# Side-chain replacements in a nanobody against a DUF1858 protein

The target was a DUF1858 domain-containing protein from Bacillota.

Target sequence, possibly one domain of the protein: MEMLKIMDLSRESMISDILEDFPEAMPKFQELGMHCLGCALATAESLEQACAAHGVDPDEFLVELKAYLMAL

Starting nanobody, numbered sequentially along the chain: QVQLVESGGGLVQAGDSLRLSCAASGRTSNVYFSGWFRQAPGKERERVASIFYRDGRIDYADSVKGRFTISRDNAKRTLYLQMNTLKPEDTAVYYCAALFLNGDTYWGQGTQVTVSS

Computed backbone of the complex, before any changes:
Amino acid sequence: MEMLKIMDLSRESMISDILEDFPEAMPKFQELGMHCLGCALATAESLEQACAAHGVDPDEFLVELKAYLMAL
Amino acid sequence: QVQLVESGGGLVQAGDSLRLSCAASGRTSNVYFSGWFRQAPGKERERVASIFYRDGRIDYADSVKGRFTISRDNAKRTLYLQMNTLKPEDTAVYYCAALFLNGDTYWGQGTQVTVSS
């Protein structure tokens, strides 16, 4: 696991970059409401943009994502 | 800003115990997750023990279960790692880390633990 990459995640991180580094994060994005192959996730959206699109607080989502990845 | 400072490392013999401390200072929000990590020479940093503050869940790496105990003292803003029955394989730099509810993550600078046989 790449702990330093997890710590560097921010609300400006691109979802495609996150999923490239951490394919295991897909279930967390599905919980957000992203259900297809990640087609919408492959478009140049940041974490903040995706959270806004789904009515989710990006800071809360970021905390849960980091904690999830750190516990794997 | 928050600062995490580890202490308690040192040189010990196999079978000995050590207790590591991680003191948090500065203006802190509520902690979501904290834990101990270690990095041996030539290896990647790995999780040793962690606490999720929301529900109190504690996780340990398989290699340390039954020997190491993580705990906290909220009044002192300190995280502990009690390391019993130390083995040469436990030799590493030990780091504490905390993830705060505002999404910020902090690492300490590390403390060396060396276990000789």

Every structure and effect described here came from computational prediction, and none was measured.

## Design 1: T105->E + Y106->F

Under T105->E + Y106->F, the predicted affinity of the binder moved downward. These CDR3 replacements put a negative charge in place of a small polar side chain and removed the hydroxyl from the neighbouring aromatic ring. Neither the starting nanobody nor the variant could be placed reliably on the target, so no contacts explained the decline. The starting nanobody remained the parent sequence, the best so far and the basis for the next design.

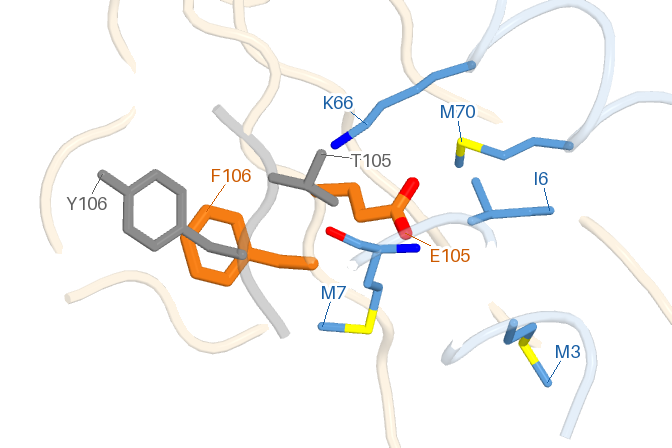
T105->E + Y106->F near target M3, I6, M7, K66 and M70, with old side chains in gray, new ones in orange and target residues in blue. Here and below, any dashes link polar atoms that lie close in one sampled model; the description keeps to bonds found in a majority of the models.

## Design 2: F33->S + G103->A

The paired replacements F33->S + G103->A, in the binder's CDR1 and CDR3, strengthened predicted binding. A well-defined complex now emerged. Binder A103 rested against target L62 and V63 and formed a backbone hydrogen bond to target K66, whereas binder S33 made no consistent contact.

Alanine adds a methyl group and restricts the backbone more than glycine does, so it may have both filled a small hydrophobic space and steadied the loop. This pair alone could not establish which replacement was responsible. Both were carried into the new parent sequence.

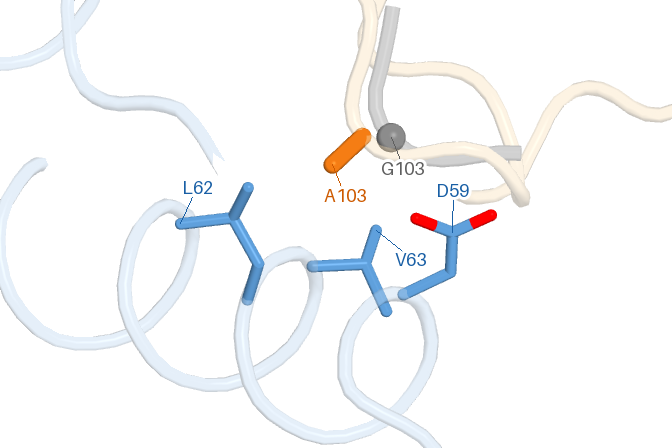
G103->A beside target D59, L62 and V63.

## Design 3: Y53->F

Y53->F left the nanobody an about equally good binder in the prediction. This CDR2 position had no lasting contact with the target as either tyrosine or phenylalanine. The hydroxyl therefore appeared to have no partner at the interface, and removing it cost little. The parent sequence kept Y53.

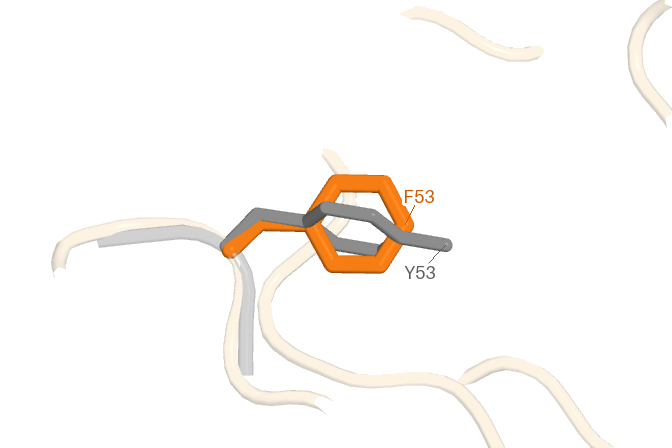
Y53->F, with no target residue close enough to be drawn.

## Design 4: F52->K + N102->Q

The predicted grip of the F52->K + N102->Q variant on the target loosened. In the parent sequence, F52 in CDR2 had grazed target A67, and N102 in CDR3 had lightly touched target D59. The variant had no dependable binding position.

Lysine brought a charge toward a nonpolar spot, while glutamine lengthened the side chain next to binder A103. Either could have disturbed the fit, and their effects could not be separated. Neither replacement was kept.

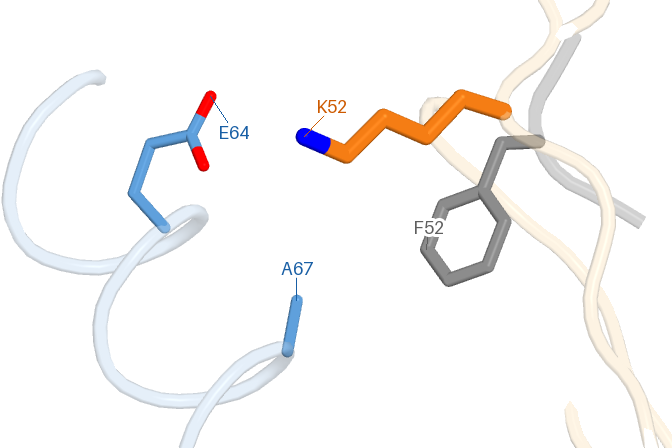
F52->K near target E64 and A67.

## Design 5: Y32->M + A103->R

Judged against the parent sequence, Y32->M + A103->R conferred greatly diminished predicted binding. Y32 in CDR1 had lain against target V63 and A67, while A103 in CDR3 had met target L62 and V63 and hydrogen-bonded to K66 through the backbone. With both replaced, the complex became uncertain.

Methionine lacks the flat ring of tyrosine, and arginine is long and charged where a methyl group had sufficed. Both changes affected residues around target V63, so either or both may have caused the loss. The pair was discarded.

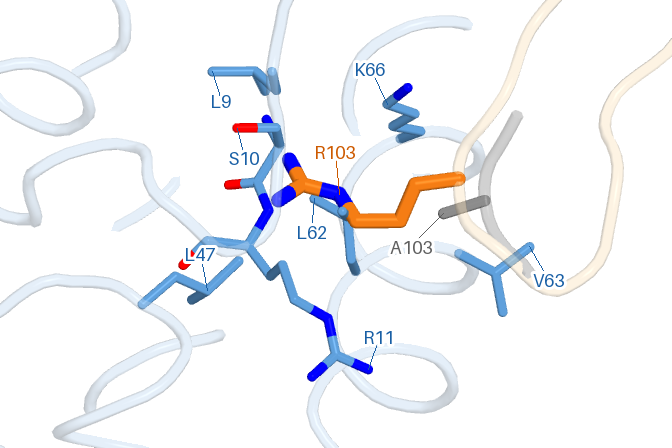
A103->R, with the variant laid onto the earlier design's pose, among target L9, S10, R11, L47, L62, V63 and K66.

## Design 6: Y32->R

Under Y32->R, the computed affinity moved sharply downward. The tyrosine's contacts with target V63 and A67 gave way to a model with no trustworthy placement of the binder. A flexible, charged side chain was probably a poor substitute for a ring covering these small nonpolar residues. A change at binder position 32 was thus enough by itself to upset the modelled complex, and Y32 stayed.

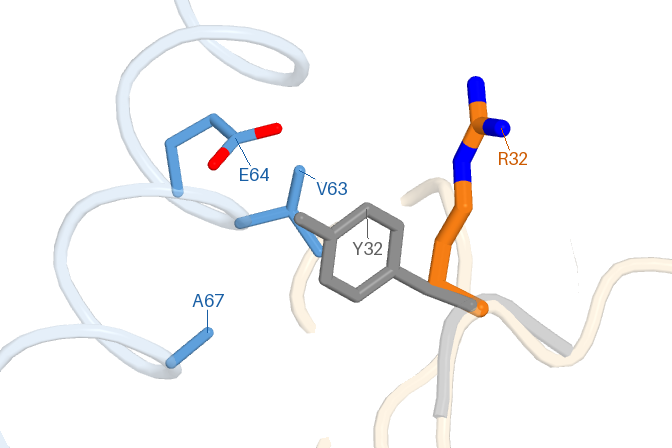
Y32->R, with the variant laid onto the earlier design's pose, beside target V63, E64 and A67.

## Design 7: Y32->L

The CDR1 replacement Y32->L in the binder greatly weakened predicted binding. Leucine might seem a natural partner for target V63 and A67, which the tyrosine had covered, yet the variant found no convincing orientation. Hydrophobicity alone was apparently insufficient. The shorter, branched side chain could not supply tyrosine's reach, flat face or hydroxyl, any of which may have mattered. The parent sequence was unchanged.

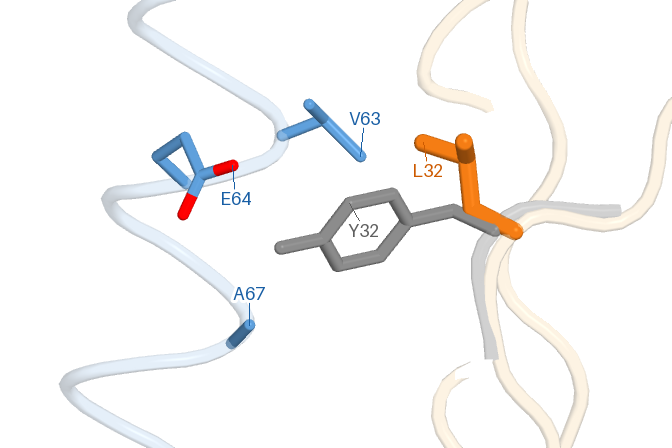
Y32->L, with the variant laid onto the earlier design's pose, near target V63, E64 and A67.

## Design 8: F52->N

F52->N left the nanobody about as good a binder as before, by prediction. The phenylalanine in CDR2 had only brushed target A67, and the smaller, polar asparagine made no persistent contact. In this parent sequence the ring evidently contributed little. That suggested the loss in design 4 arose from introducing lysine or glutamine more than from removing phenylalanine. F52 was retained.

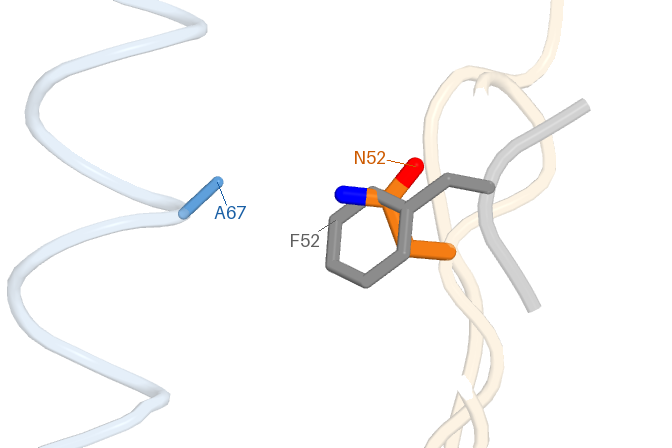
F52->N near target A67.

## Design 9: L99->V

The modelled grip of the L99->V variant on the target loosened greatly. L99 in CDR3 had nestled against V63, K66 and A67 on a target helix, but with valine the binder could no longer be positioned with confidence.

Valine is also hydrophobic, but it is one carbon smaller and branches closer to the backbone. It probably could not reach the surface that leucine filled, which illustrates how a conservative replacement can be costly at a closely fitted position. L99 was kept.

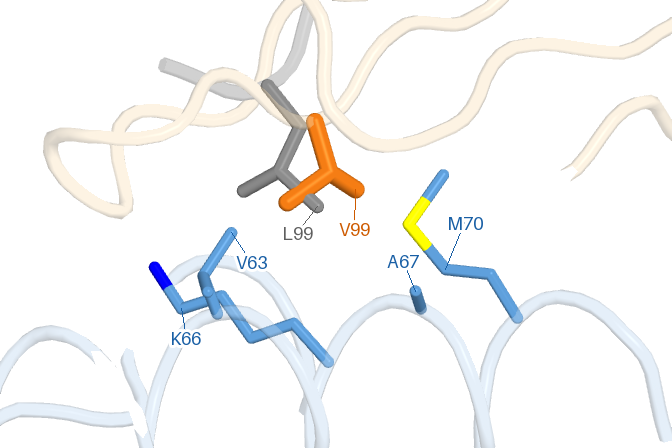
L99->V facing target V63, K66, A67 and M70.

## Design 10: Y32->N

Compared with the parent sequence, Y32->N conferred diminished binding in the prediction. The CDR1 tyrosine's contact with target V63 and A67 was again exchanged for an ill-defined complex. Asparagine can form hydrogen bonds but offers little nonpolar surface, so polarity alone did not seem to replace tyrosine either. The contacts did not explain why this decline was milder than those with arginine and leucine. The replacement was dropped.

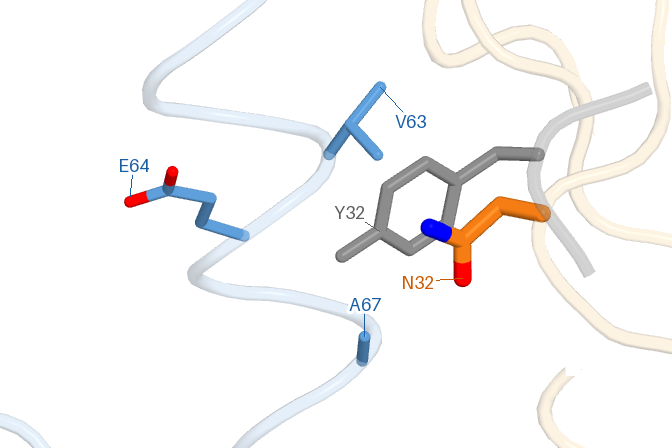
Y32->N beside target V63, E64 and A67.

## Design 11: N102->Y

Under N102->Y, the expected affinity moved far downward. N102 in CDR3 had made only glancing contact with target D59, yet the tyrosine variant had no reliable binding mode. So slight a contact could hardly account for the effect. The larger side chain may have crowded the interface or altered the loop that presented binder L99 and A103. This would also fit the loss in design 4, although glutamine was never tested alone. N102 remained.

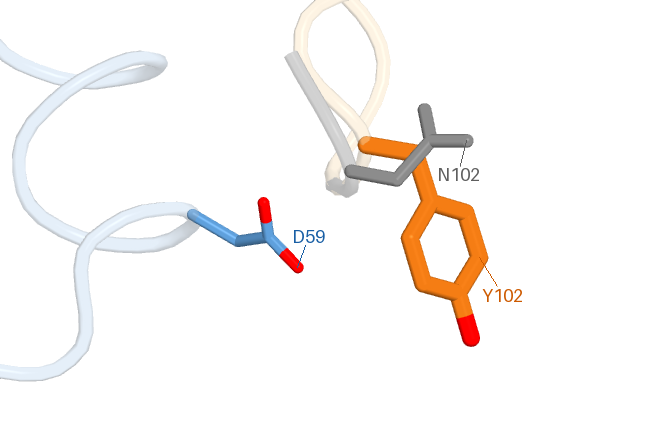
N102->Y near target D59.

## Design 12: T105->G

The CDR3 replacement T105->G in the binder greatly strengthened predicted binding. Threonine had pressed against target M7 and hydrogen-bonded to target K66, whereas glycine only skimmed these residues. Elsewhere, binder L99 gained contact with target M7, and the framework residue W107 gained contact with target L4.

Removing the side chain probably let the larger hydrophobic residues settle closer to the target's N-terminal helix, and glycine's backbone freedom may have helped. Giving up a hydrogen bond was apparently outweighed by a better fit nearby. G105 was carried into the new parent sequence.

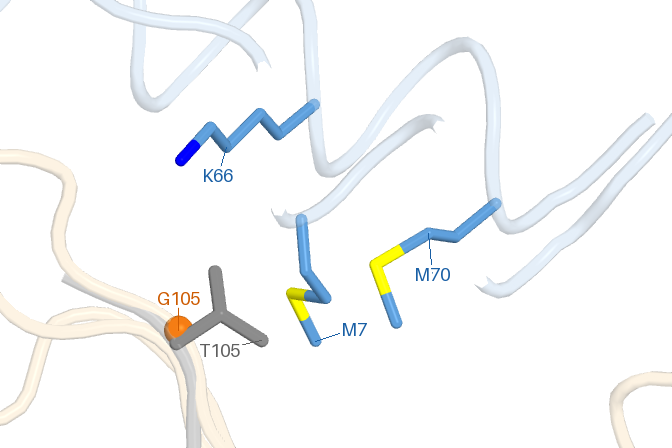
T105->G beside target M7, K66 and M70.

## Design 13: L101->A

L101->A left the nanobody a binder of about equal predicted strength. Leucine at this CDR3 position had been in marginal contact with target D59, and alanine was similarly marginal to target D59 and V63.

The surrounding contacts shifted: binder R45 met target L4 and binder R54 formed a salt bridge with target E60, while binder Y32 lost its contact with target E64. These changes brought no clear net benefit, and the bulk of leucine seemed dispensable here. The parent sequence kept L101.

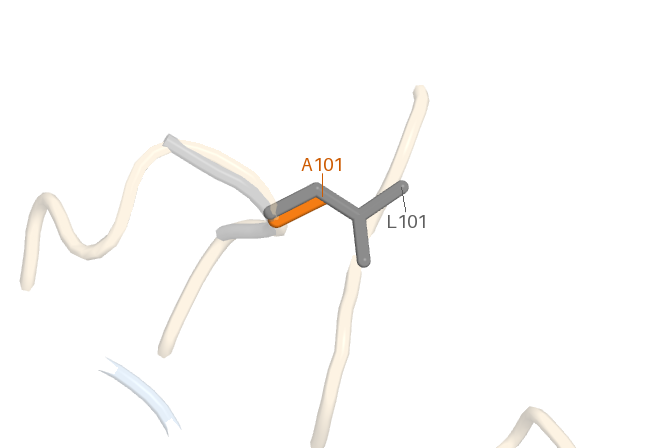
L101->A, with no target residue near enough to be shown.

## Design 14: Y32->W

The predicted grip of the Y32->W variant on the target loosened. In the current parent sequence, Y32 lay against target V63 and E64. Tryptophan instead contacted target M1, I6 and M70 and hydrogen-bonded to the backbone of M70, with the whole binder adopting a different orientation.

These new contacts therefore belonged to another, less favored arrangement. The larger ring system may not have fitted the tyrosine's site, suggesting that size and shape mattered as well as aromatic character. Y32 was retained.

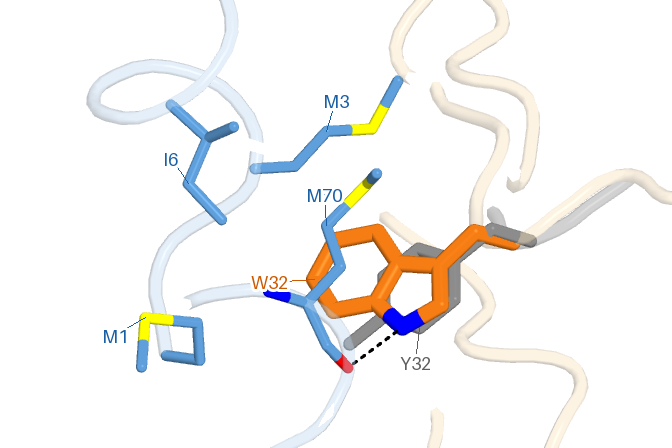
Y32->W, with the old binder laid onto the new pose, near target M1, M3, I6 and M70.

## Design 15: S33->F

Judged against the parent sequence, S33->F conferred improved predicted binding. Serine at this CDR1 position had not engaged the target consistently, whereas phenylalanine lay against target A67 and M70. Binder F52 also settled against target A67 and A71, and the framework residue R45 reached target L4.

The ring probably covered nonpolar surface that serine had left open. This replacement restored the starting residue, which suggested that the gain in design 2 had come from G103->A, although the sequence had since acquired G105. F33 was carried into the new parent sequence.

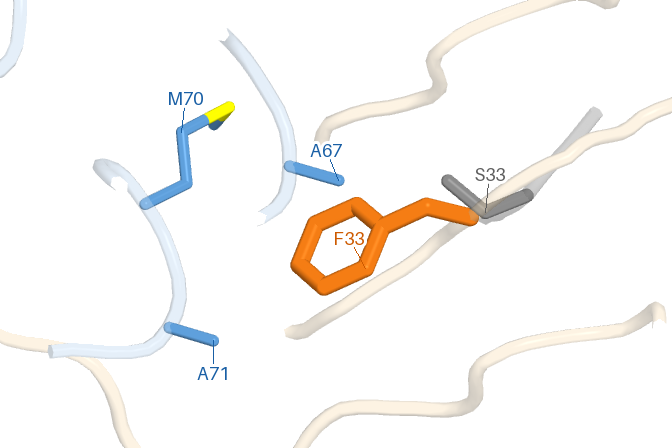
S33->F facing target A67, M70 and A71.

## Design 16: Y32->K

Under Y32->K, the computed affinity moved steeply downward. The CDR1 tyrosine had spanned target V63, E64 and A67. Lysine kept the contact with V63 and formed a salt bridge with target E60, but no longer met E64 or A67. Binder R45 also lost contact with target L4, as did binder A103 with target D59.

An exposed salt bridge competes with water, and this one apparently could not repay the lost packing. As with the other replacements here, tyrosine's particular shape seemed hard to reproduce. The variant was set aside.

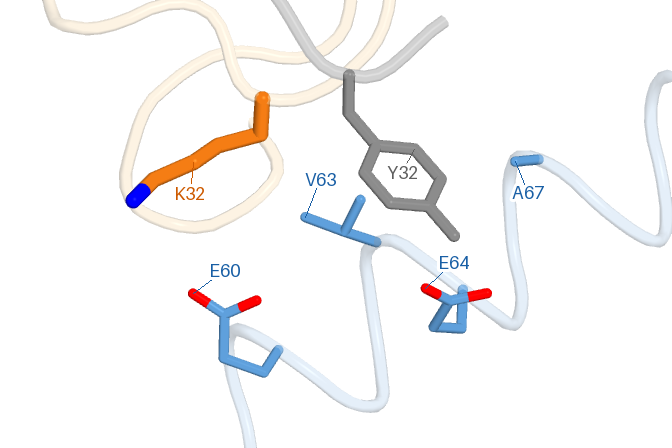
Y32->K near target E60, V63, E64 and A67.

## Design 17: R54->H

The CDR2 replacement R54->H in the binder left predicted binding about as it was. Arginine had formed a salt bridge with target E64, while the shorter, mostly uncharged histidine had no regular partner on the target. The salt bridge therefore seemed to add little, perhaps because water could solvate both charges nearly as well. R54 stayed in the parent sequence.

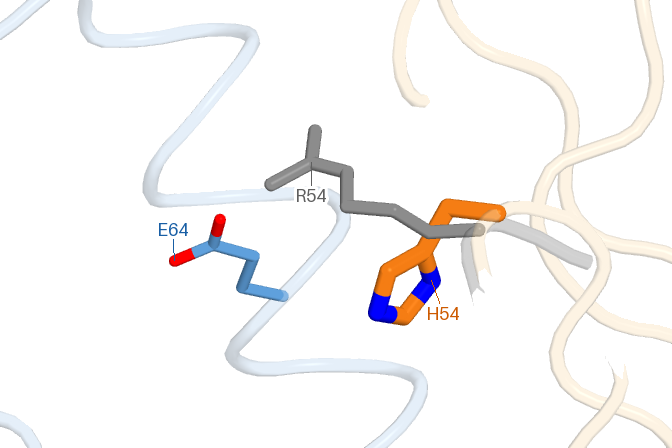
R54->H near target E64.

## The resulting nanobody

Design 15 was the best overall, with a confidently modelled interface and far stronger predicted binding than the starting nanobody. Because position 33 had returned to phenylalanine, it differed from the start only by G103->A + T105->G.

Its sequence was: QVQLVESGGGLVQAGDSLRLSCAASGRTSNVYFSGWFRQAPGKERERVASIFYRDGRIDYADSVKGRFTISRDNAKRTLYLQMNTLKPEDTAVYYCAALFLNADGYWGQGTQVTVSS

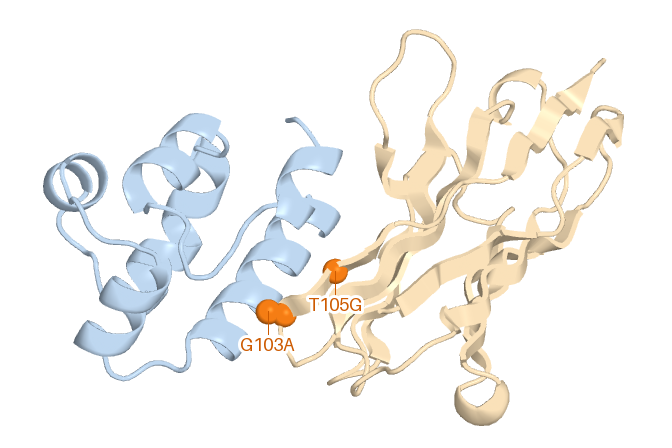
The whole final complex, with the target in pale blue, the binder in pale orange and the side chains that differ from the start as orange spheres.

## What the predictions favored against this target

The predictions favored close coverage of a largely nonpolar helical surface, formed by target M3, L4 and M7 together with the stretch from D59 to A71. On the binder, this called for tyrosine at 32 against target V63, E64 and A67, phenylalanine at 33 against A67 and M70, and the full reach of leucine at 99 against M7, K66, A67 and M70.

Small residues were favored further along CDR3. Alanine at 103 fitted against target D59, L62 and V63 with a backbone hydrogen bond to K66, and glycine at 105 appeared to make room for its neighbours. Binder F52 and the framework residues F37, R45, R47 and W107 completed the coverage around target M3, L4, M7, A67, M70 and A71, although those framework positions were never varied.

Binder positions 53, 54 and 101 tolerated the replacements tried, as did 52 with asparagine before its ring was more fully engaged. The predictions argued against replacing Y32, shortening L99, placing a bulky ring at 102, or trading a close nonpolar fit for a salt bridge.